Mutations in a minibinder against L-2-amino-thiazoline-4-carboxylic acid hydrolase

The target was L-2-amino-thiazoline-4-carboxylic acid hydrolase from Eubacteriales.

Target sequence: MAQTDEIQHFLTAKFGEEKGNNLYSMQQGRLRRLLQKAQKNHSPAQMKTLEKTILPRVALYQILQETPEKADAYRIVKEYMVDVVCEKSKKQYSEMEQMPFFYDIFRKVFTFVTLKSDNWSAELFCREKDKFTIHIHRCLWYSACKDNGCPELCRLLCDCDEINYGGLHKMKFAREGSIGKGQNFCDFTFLRQTKKEKV

Starting binder sequence: GKFTDADVHHYTLLLVRAWLDGDKAGVDRVLDRVMADINPEYVGYGAEVFVKASFDYSILMNSPDDEERKKVEKEVKEVKN

Predicted starting complex, target first:
Amino acid sequence: MAQTDEIQHFLTAKFGEEKGNNLYSMQQGRLRRLLQKAQKNHSPAQMKTLEKTILPRVALYQILQETPEKADAYRIVKEYMVDVVCEKSKKQYSEMEQMPFFYDIFRKVFTFVTLKSDNWSAELFCREKDKFTIHIHRCLWYSACKDNGCPELCRLLCDCDEINYGGLHKMKFAREGSIGKGQNFCDFTFLRQTKKEKV
Amino acid sequence: GKFTDADVHHYTLLLVRAWLDGDKAGVDRVLDRVMADINPEYVGYGAEVFVKASFDYSILMNSPDDEERKKVEKEVKEVKN
């Protein structure tokens, strides 16, 4: 629900109140249909993820493709993801890295969530003192995009990962495998970083 | 499920307290408790505890609002194990 309010605001800011609300109404109708379709093949946890993150964005992309905006549909969704979604995440991670033991906590939580969630089929590929790598073999975002005919949206996740983590000072994000290696999923490598002085 | 928003709040305060004490082993124990107690359907609550604890820690360390800091300080000190 919070993301759908953000989508409405984004659309009205970009296209004006009348057109923006019209697009928002179309997006909401599409989202409801996507959720109904998805319910029979997903766990409650997966449905929560689909509703809060993935399917609102798929719905936005699909309705834009059905309007005169279709030539720009991908760019508009990317603008939403970068300027609204990723900007919030960047601020959140910047605050989180102020904590003592940030890297060790991040590693523990990230590993737990990815290995235990129904959202991913993942494995801990390596764990070293200053580095860990999680390999993702299946992810809900990719399968949801593919099942709804828009696998190209998966690239936005890769772009967002670099944006979300790329500005941090205590951790560096690196990617060893992805779509470029013939995989349909993203891999996550995180390197511990140390700065002698803080800004 | 069994793990609720009240549990998120509870573990958030425990994590912040361990942080303020500089107790890395204590931080690990709180996280282990979260991971053991968490509802498998909502493993994202583990990330939510981390995020919310980071926010509360930032209030304690950086907020200019004395009432805001004092409220969080009281909750952290009074949280039960």

All structures and effects on binding were predicted by computer rather than measured.

The first mutant changed Y to F at position 45 and F to L at position 50, both in binder helix 3, and was computed to be negative for binding. F50 had packed against target M96, F102, I105, F106 and V109, whereas the smaller leucine no longer reached F102 or F106. Position 45 lost only a marginal contact with target K48, and binder V43 lost target K116. An underfilled hydrophobic patch was a plausible cause, although the mutations were not separated. Neither was kept.

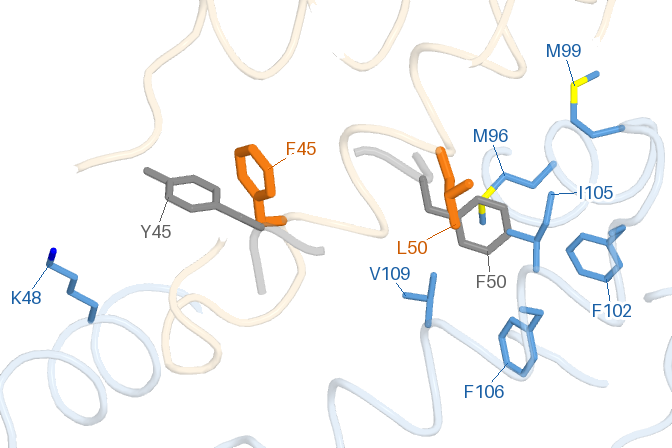
F to L at position 50 and Y to F at position 45, with old side chains in gray, new ones in orange and target residues, including K48, F102 and F106, in blue. These views use one predicted model apiece and draw its polar contacts as dashes; the description keeps to bonds found in a majority of the models.

Mutating I to D at position 38, in the loop before helix 3, and G to K at position 46, within that helix, seemed to help predicted binding. D38 retained the isoleucine's contact with target F112 and added a salt bridge to target K116. K46 also packed on F112, where the glycine had only grazed target V109, and binder P40 gained contact with target D118. Both charge pairing and extra packing may have contributed. This mutant became the parent sequence.

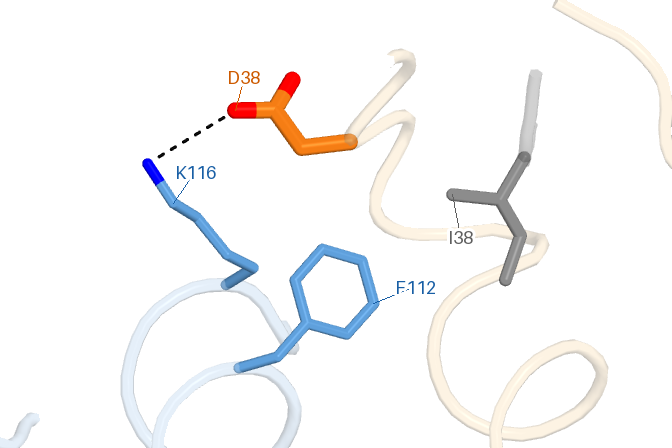
I to D at position 38 beside target F112 and K116, with the old binder overlaid on the new pose.

N to K at position 62, in helix 3, was modelled as an affinity-neutral change. Neither side chain made steady contact with the target, so the added charge presumably had no partner. The parent sequence was retained.

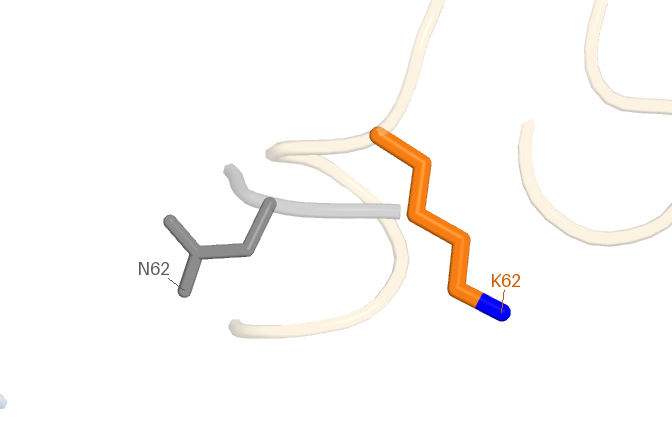
N to K at position 62, with the old binder overlaid on the new pose and no target residue near enough to draw.

Combining K to Q at position 24, in helix 2, with Y to P at position 57, in helix 3, was predicted to be very harmful and was dropped. Q24 still packed on target F101 and hydrogen-bonded to target D104. P57, however, lost the tyrosine's packing on target M99 and P100, while binder W19 lost F101 and binder S54 lost M99. Proline both removes the aromatic ring and tends to disrupt helices, making it the likelier cause.

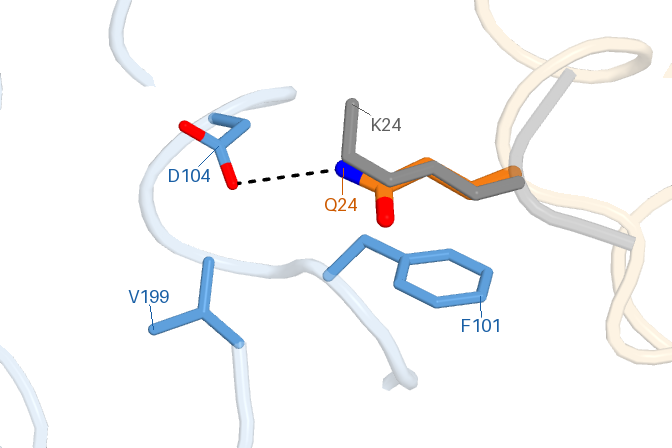
K to Q at position 24, near target F101 and D104.

Predicted binding after D to Y at position 28, in helix 2, was on par with that of the parent sequence. The aspartate lay only loosely against target K108 in the parent model, and the tyrosine packed on it. The closer contact brought no evident benefit, and the mutation was not adopted.

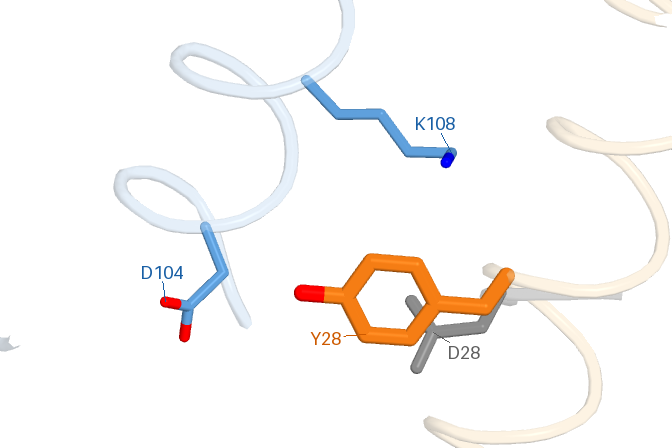
D to Y at position 28, near target D104 and K108.

G to P at position 22, in the loop between helices 1 and 2, was computed to be flat for binding. Proline packed on target P100 and F101, whereas glycine had only brushed F101. The loop appeared to tolerate a rigid residue without profiting from it, and G22 was kept.

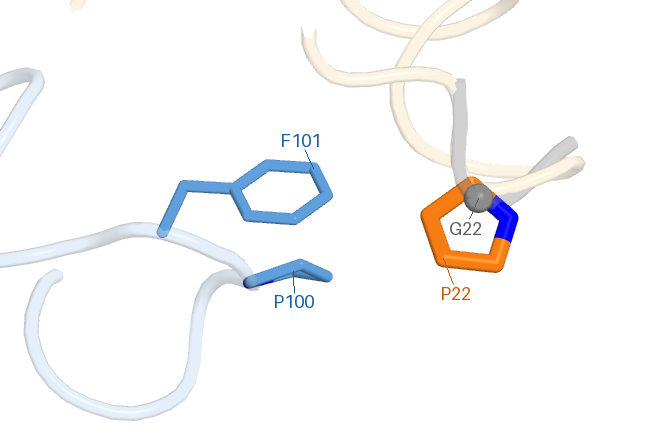
G to P at position 22, beside target P100 and F101.

The pairing of V to I at position 27, in helix 2, and D to F at position 37, in the following loop, seemed to hurt predicted binding severely. I27 packed on target F101 and I105 as valine had, while F37 lost the aspartate's faint contact with target F112. Elsewhere, binder D38 lost its packing and salt bridge with target K116, and binder W19 lost F101. Crowding at position 27 or a rearranged loop could have been responsible. The mutant was discarded.

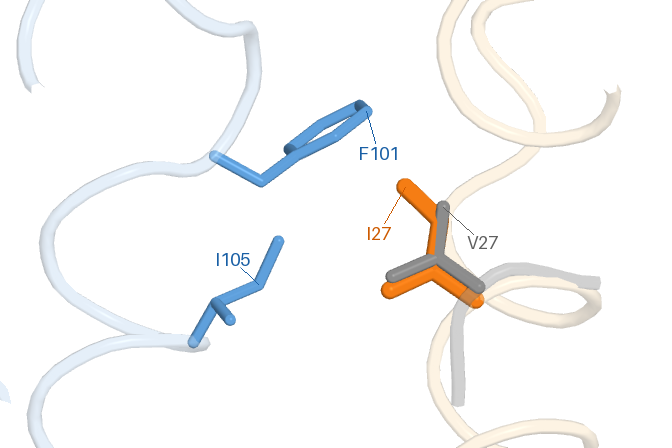
V to I at position 27, against target F101 and I105.

The mutant with L to Q at position 31, in helix 2, and D to Y at loop position 38 was predicted to have much lower affinity and was also set aside. Q31 still touched target I105 and K108, but put a polar amide against the hydrophobic isoleucine. Y38 packed on target F112 and K116 but could not form the salt bridge. Binder F50 also lost target M96 and F102, and binder W19 lost target F101, suggesting a wider disturbance that could not be assigned to either mutation alone.

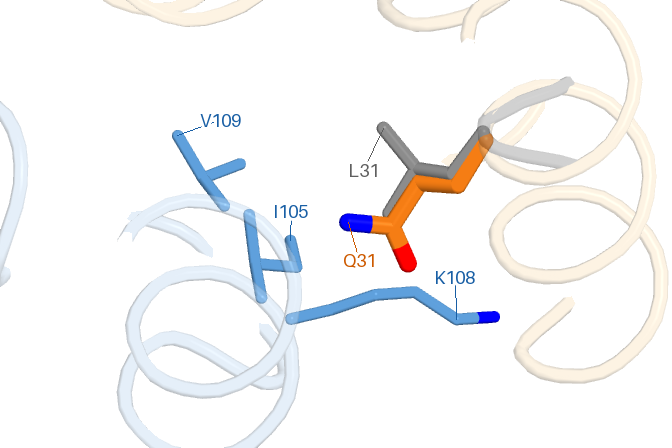
L to Q at position 31, near target I105, K108 and V109.

For modelled binding, G to A at position 22 together with D to N at position 23 was inconsequential. Both loop positions only skimmed target F101 before and after. Binder W19 lost F101 and binder F50 lost target F102, so these losses alone did not appear to be costly. The parent sequence stayed unchanged.

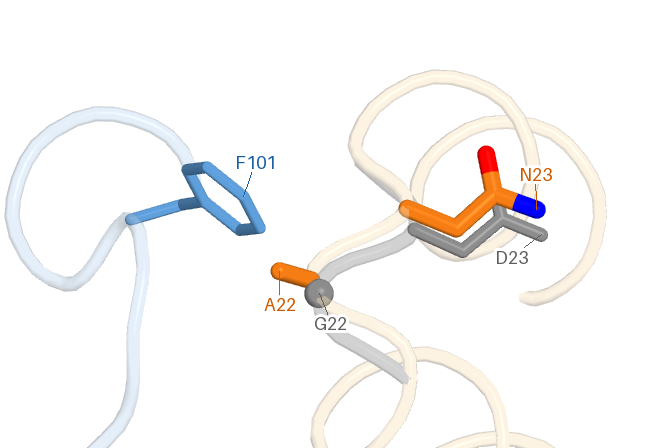
G to A at position 22 and D to N at position 23, near target F101.

Predicted binding after F to W at position 50, in helix 3, was better than that of the parent sequence. Tryptophan retained target M96, F102, I105, F106 and V109 but not M99, and binder S54 lost M96. The gain therefore did not come from new partners. The larger ring probably filled the same hydrophobic patch more completely, consistent with the poorer result of the mutant carrying leucine here. This became the new parent sequence.

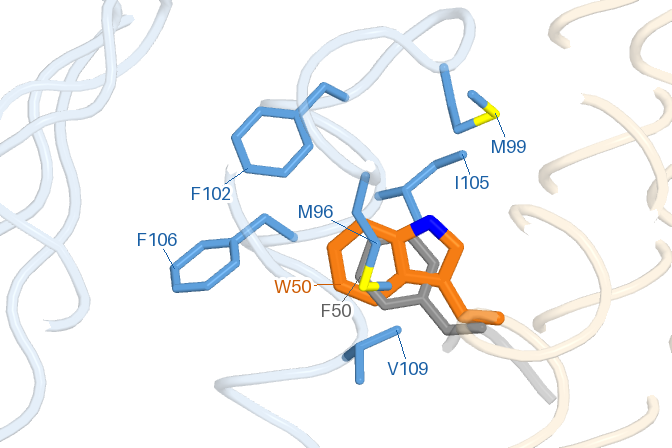
F to W at position 50, among target M96, M99, F102, I105, F106 and V109.

D to Y at loop position 38 combined with A to W at position 47, in helix 3, was computed to be negative for binding. W47 packed on target F106, V109 and F110, where alanine had scarcely reached V109 and V113. Y38 kept target F112 but lost K116 and its salt bridge. Binder K24 also lost a salt bridge to target D104, and binder P40 and V43 lost target D118 and F112, respectively. The added bulk either failed to offset these losses or helped cause them. Neither mutation was carried forward.

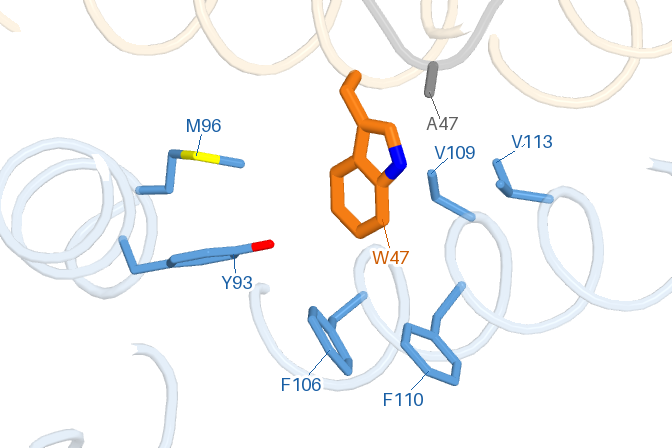
A to W at position 47, near target F106, V109, F110 and V113.

V to I at position 43 with A to V at position 47, both in helix 3, seemed not to matter for predicted binding. I43 met the same target residues as valine, namely F112, V113, K116 and S117, and V47 remained at the fringe of target V109 and V113. These modest enlargements apparently fitted without adding useful packing, and were not kept.

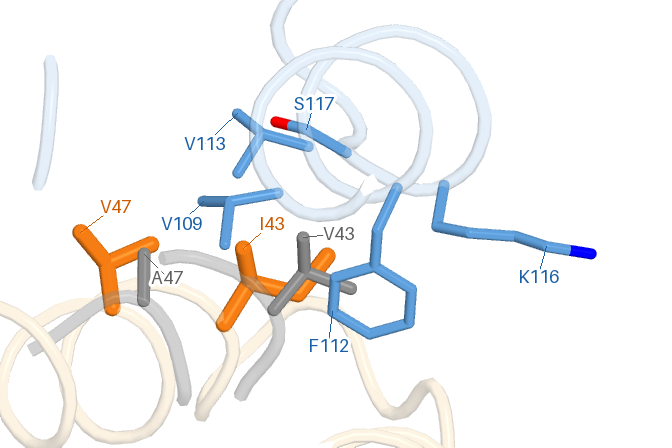
V to I at position 43 and A to V at position 47, near target V109, F112, V113, K116 and S117.

S to T at position 54, in helix 3, was affinity-neutral in the model. Serine packed on target M99, and threonine, with its extra methyl group, also reached target E95 and M96. The broader contact gave no clear advantage, so S54 remained.

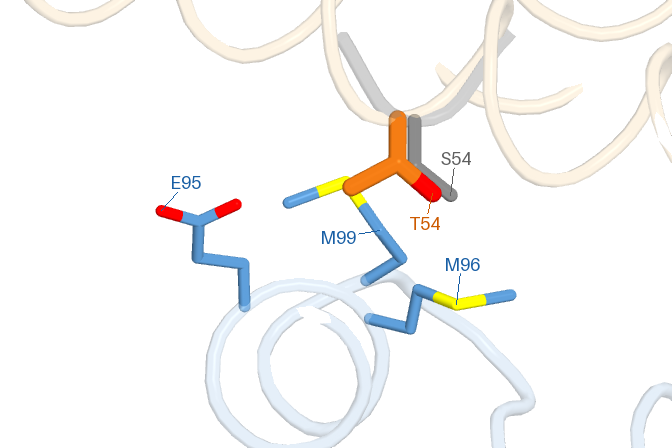
S to T at position 54, beside target E95, M96 and M99.

Changing D to S at position 28 and L to Y at position 31, both in helix 2, was predicted to be very harmful. The salt bridge that D28 made with target K108 in the current parent model became a hydrogen bond. Y31 packed on target K108 and V109 but lost the leucine's contact with I105, and binder K24 no longer packed on target D104. Since position 28 had already tolerated tyrosine, a poor fit of the ring at position 31 was the likelier explanation. The mutant was rejected.

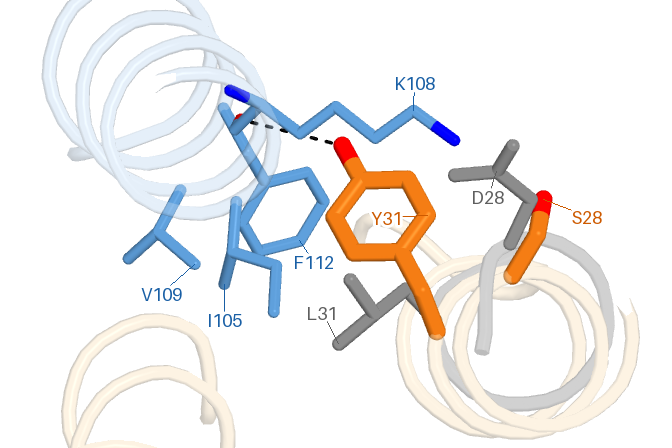
L to Y at position 31 and D to S at position 28, near target I105, K108, V109 and F112.

After D to L at position 28, in helix 2, and K to V at position 46, in helix 3, predicted binding matched that of the parent sequence. L28 gave up the salt bridge to target K108 and only grazed that residue and D104. V46 kept the lysine's contact with target F112 and added V109. Unless the effects cancelled, neither this salt bridge nor the charge at position 46 was essential. The parent sequence was retained.

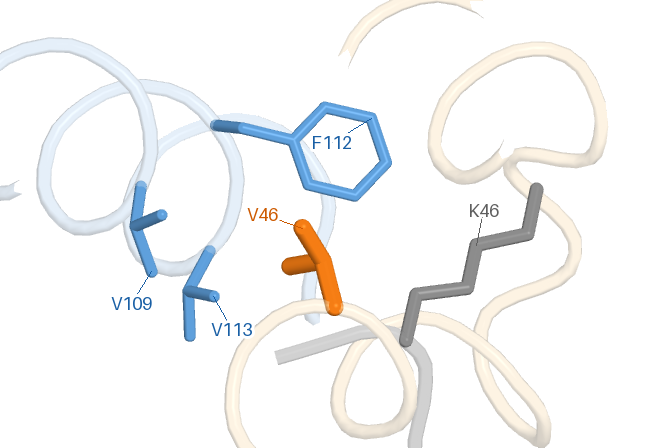
K to V at position 46, near target V109, F112 and V113.

K to Q at position 24, this time alone, was computed to be flat for binding and was not adopted. Glutamine kept the packing on target F101 and replaced the salt bridge to target D104 with a hydrogen bond, while binder D38 lost target F112. Although the parent sequence had since changed, this tolerance pointed to proline at position 57 as the main cause of the earlier large decline.

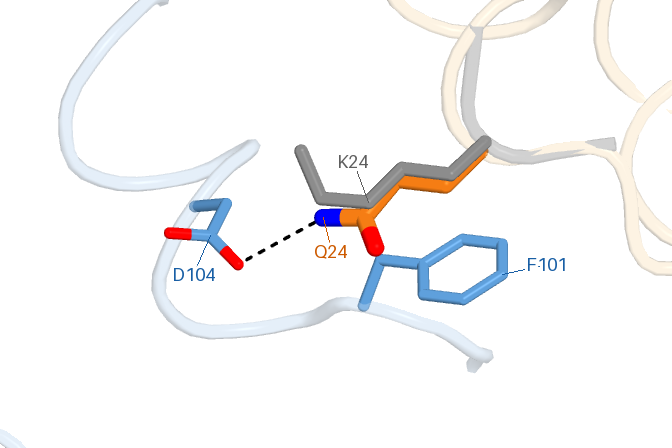
K to Q at position 24, beside target F101 and D104.

L to E at position 31, in helix 2, seemed to hurt predicted binding. Glutamate still touched target I105 and K108 and gained a salt bridge to the latter, and binder N62 gained a hydrogen bond to target Q98. However, binder W19 lost target F101 and its hydrogen bond to the backbone of target P100, and binder K24 lost its salt bridge to target D104. Together with the glutamine and tyrosine mutants, this suggested that packing against I105 was best served by a medium-sized nonpolar side chain. L31 was kept.

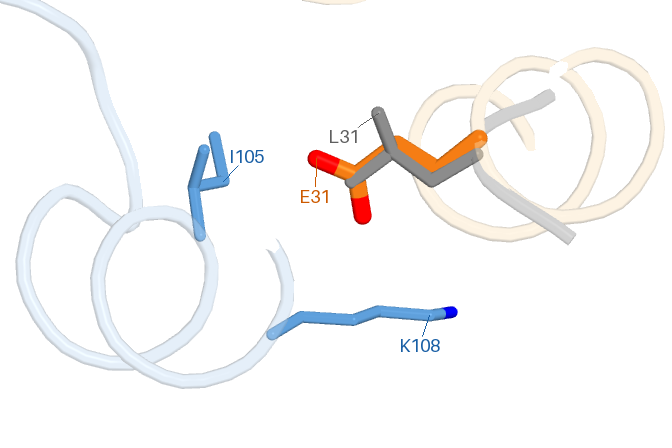
L to E at position 31, against target I105 and K108.

The best design carried I to D at position 38, G to K at position 46 and F to W at position 50. It was predicted to bind far better than the starting binder, with a confidently modelled interface.

Final binder sequence: GKFTDADVHHYTLLLVRAWLDGDKAGVDRVLDRVMADDNPEYVGYKAEVWVKASFDYSILMNSPDDEERKKVEKEVKEVKN

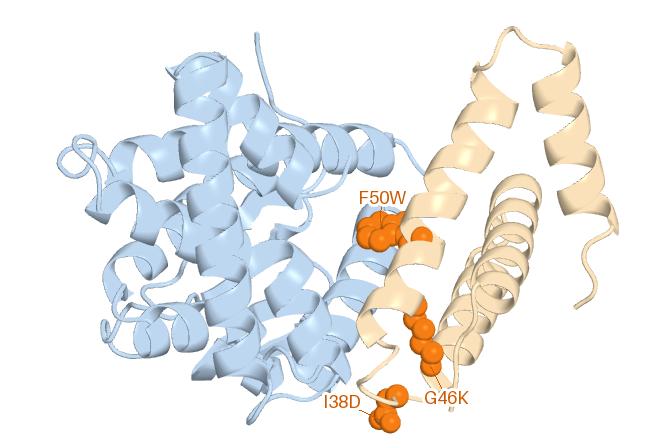
The final complex, with the target in pale blue, the binder in pale orange and side chains that differ from the start as orange spheres.

Overall, the predictions favored a hydrophobic center with selected charge pairing around it. They favored a large aromatic at binder position 50, tryptophan over phenylalanine, against target M96, F102, I105, F106 and V109, and leucine at position 31 against target I105 and K108. Near target F112 and K116, they favored an acidic residue at position 38 together with a side chain at position 46 able to pack on F112, either lysine or valine. Binder W19 and Y57 covered the target loop around M99 and P100, while V27, M35 and V43 supplied further nonpolar packing and D32 paired with target K108, although W19, M35 and D32 were never varied.

Binder positions 22, 23, 24, 28, 43, 54 and 62 tolerated changes without predicted gain, and extra contacts there were no guide to improvement. The predictions argued against glutamate at position 31. With less certainty, because the mutations came in pairs, they also argued against glutamine or tyrosine at 31, leucine at 50, tyrosine at 38, proline at 57, and isoleucine at 27 combined with phenylalanine at 37.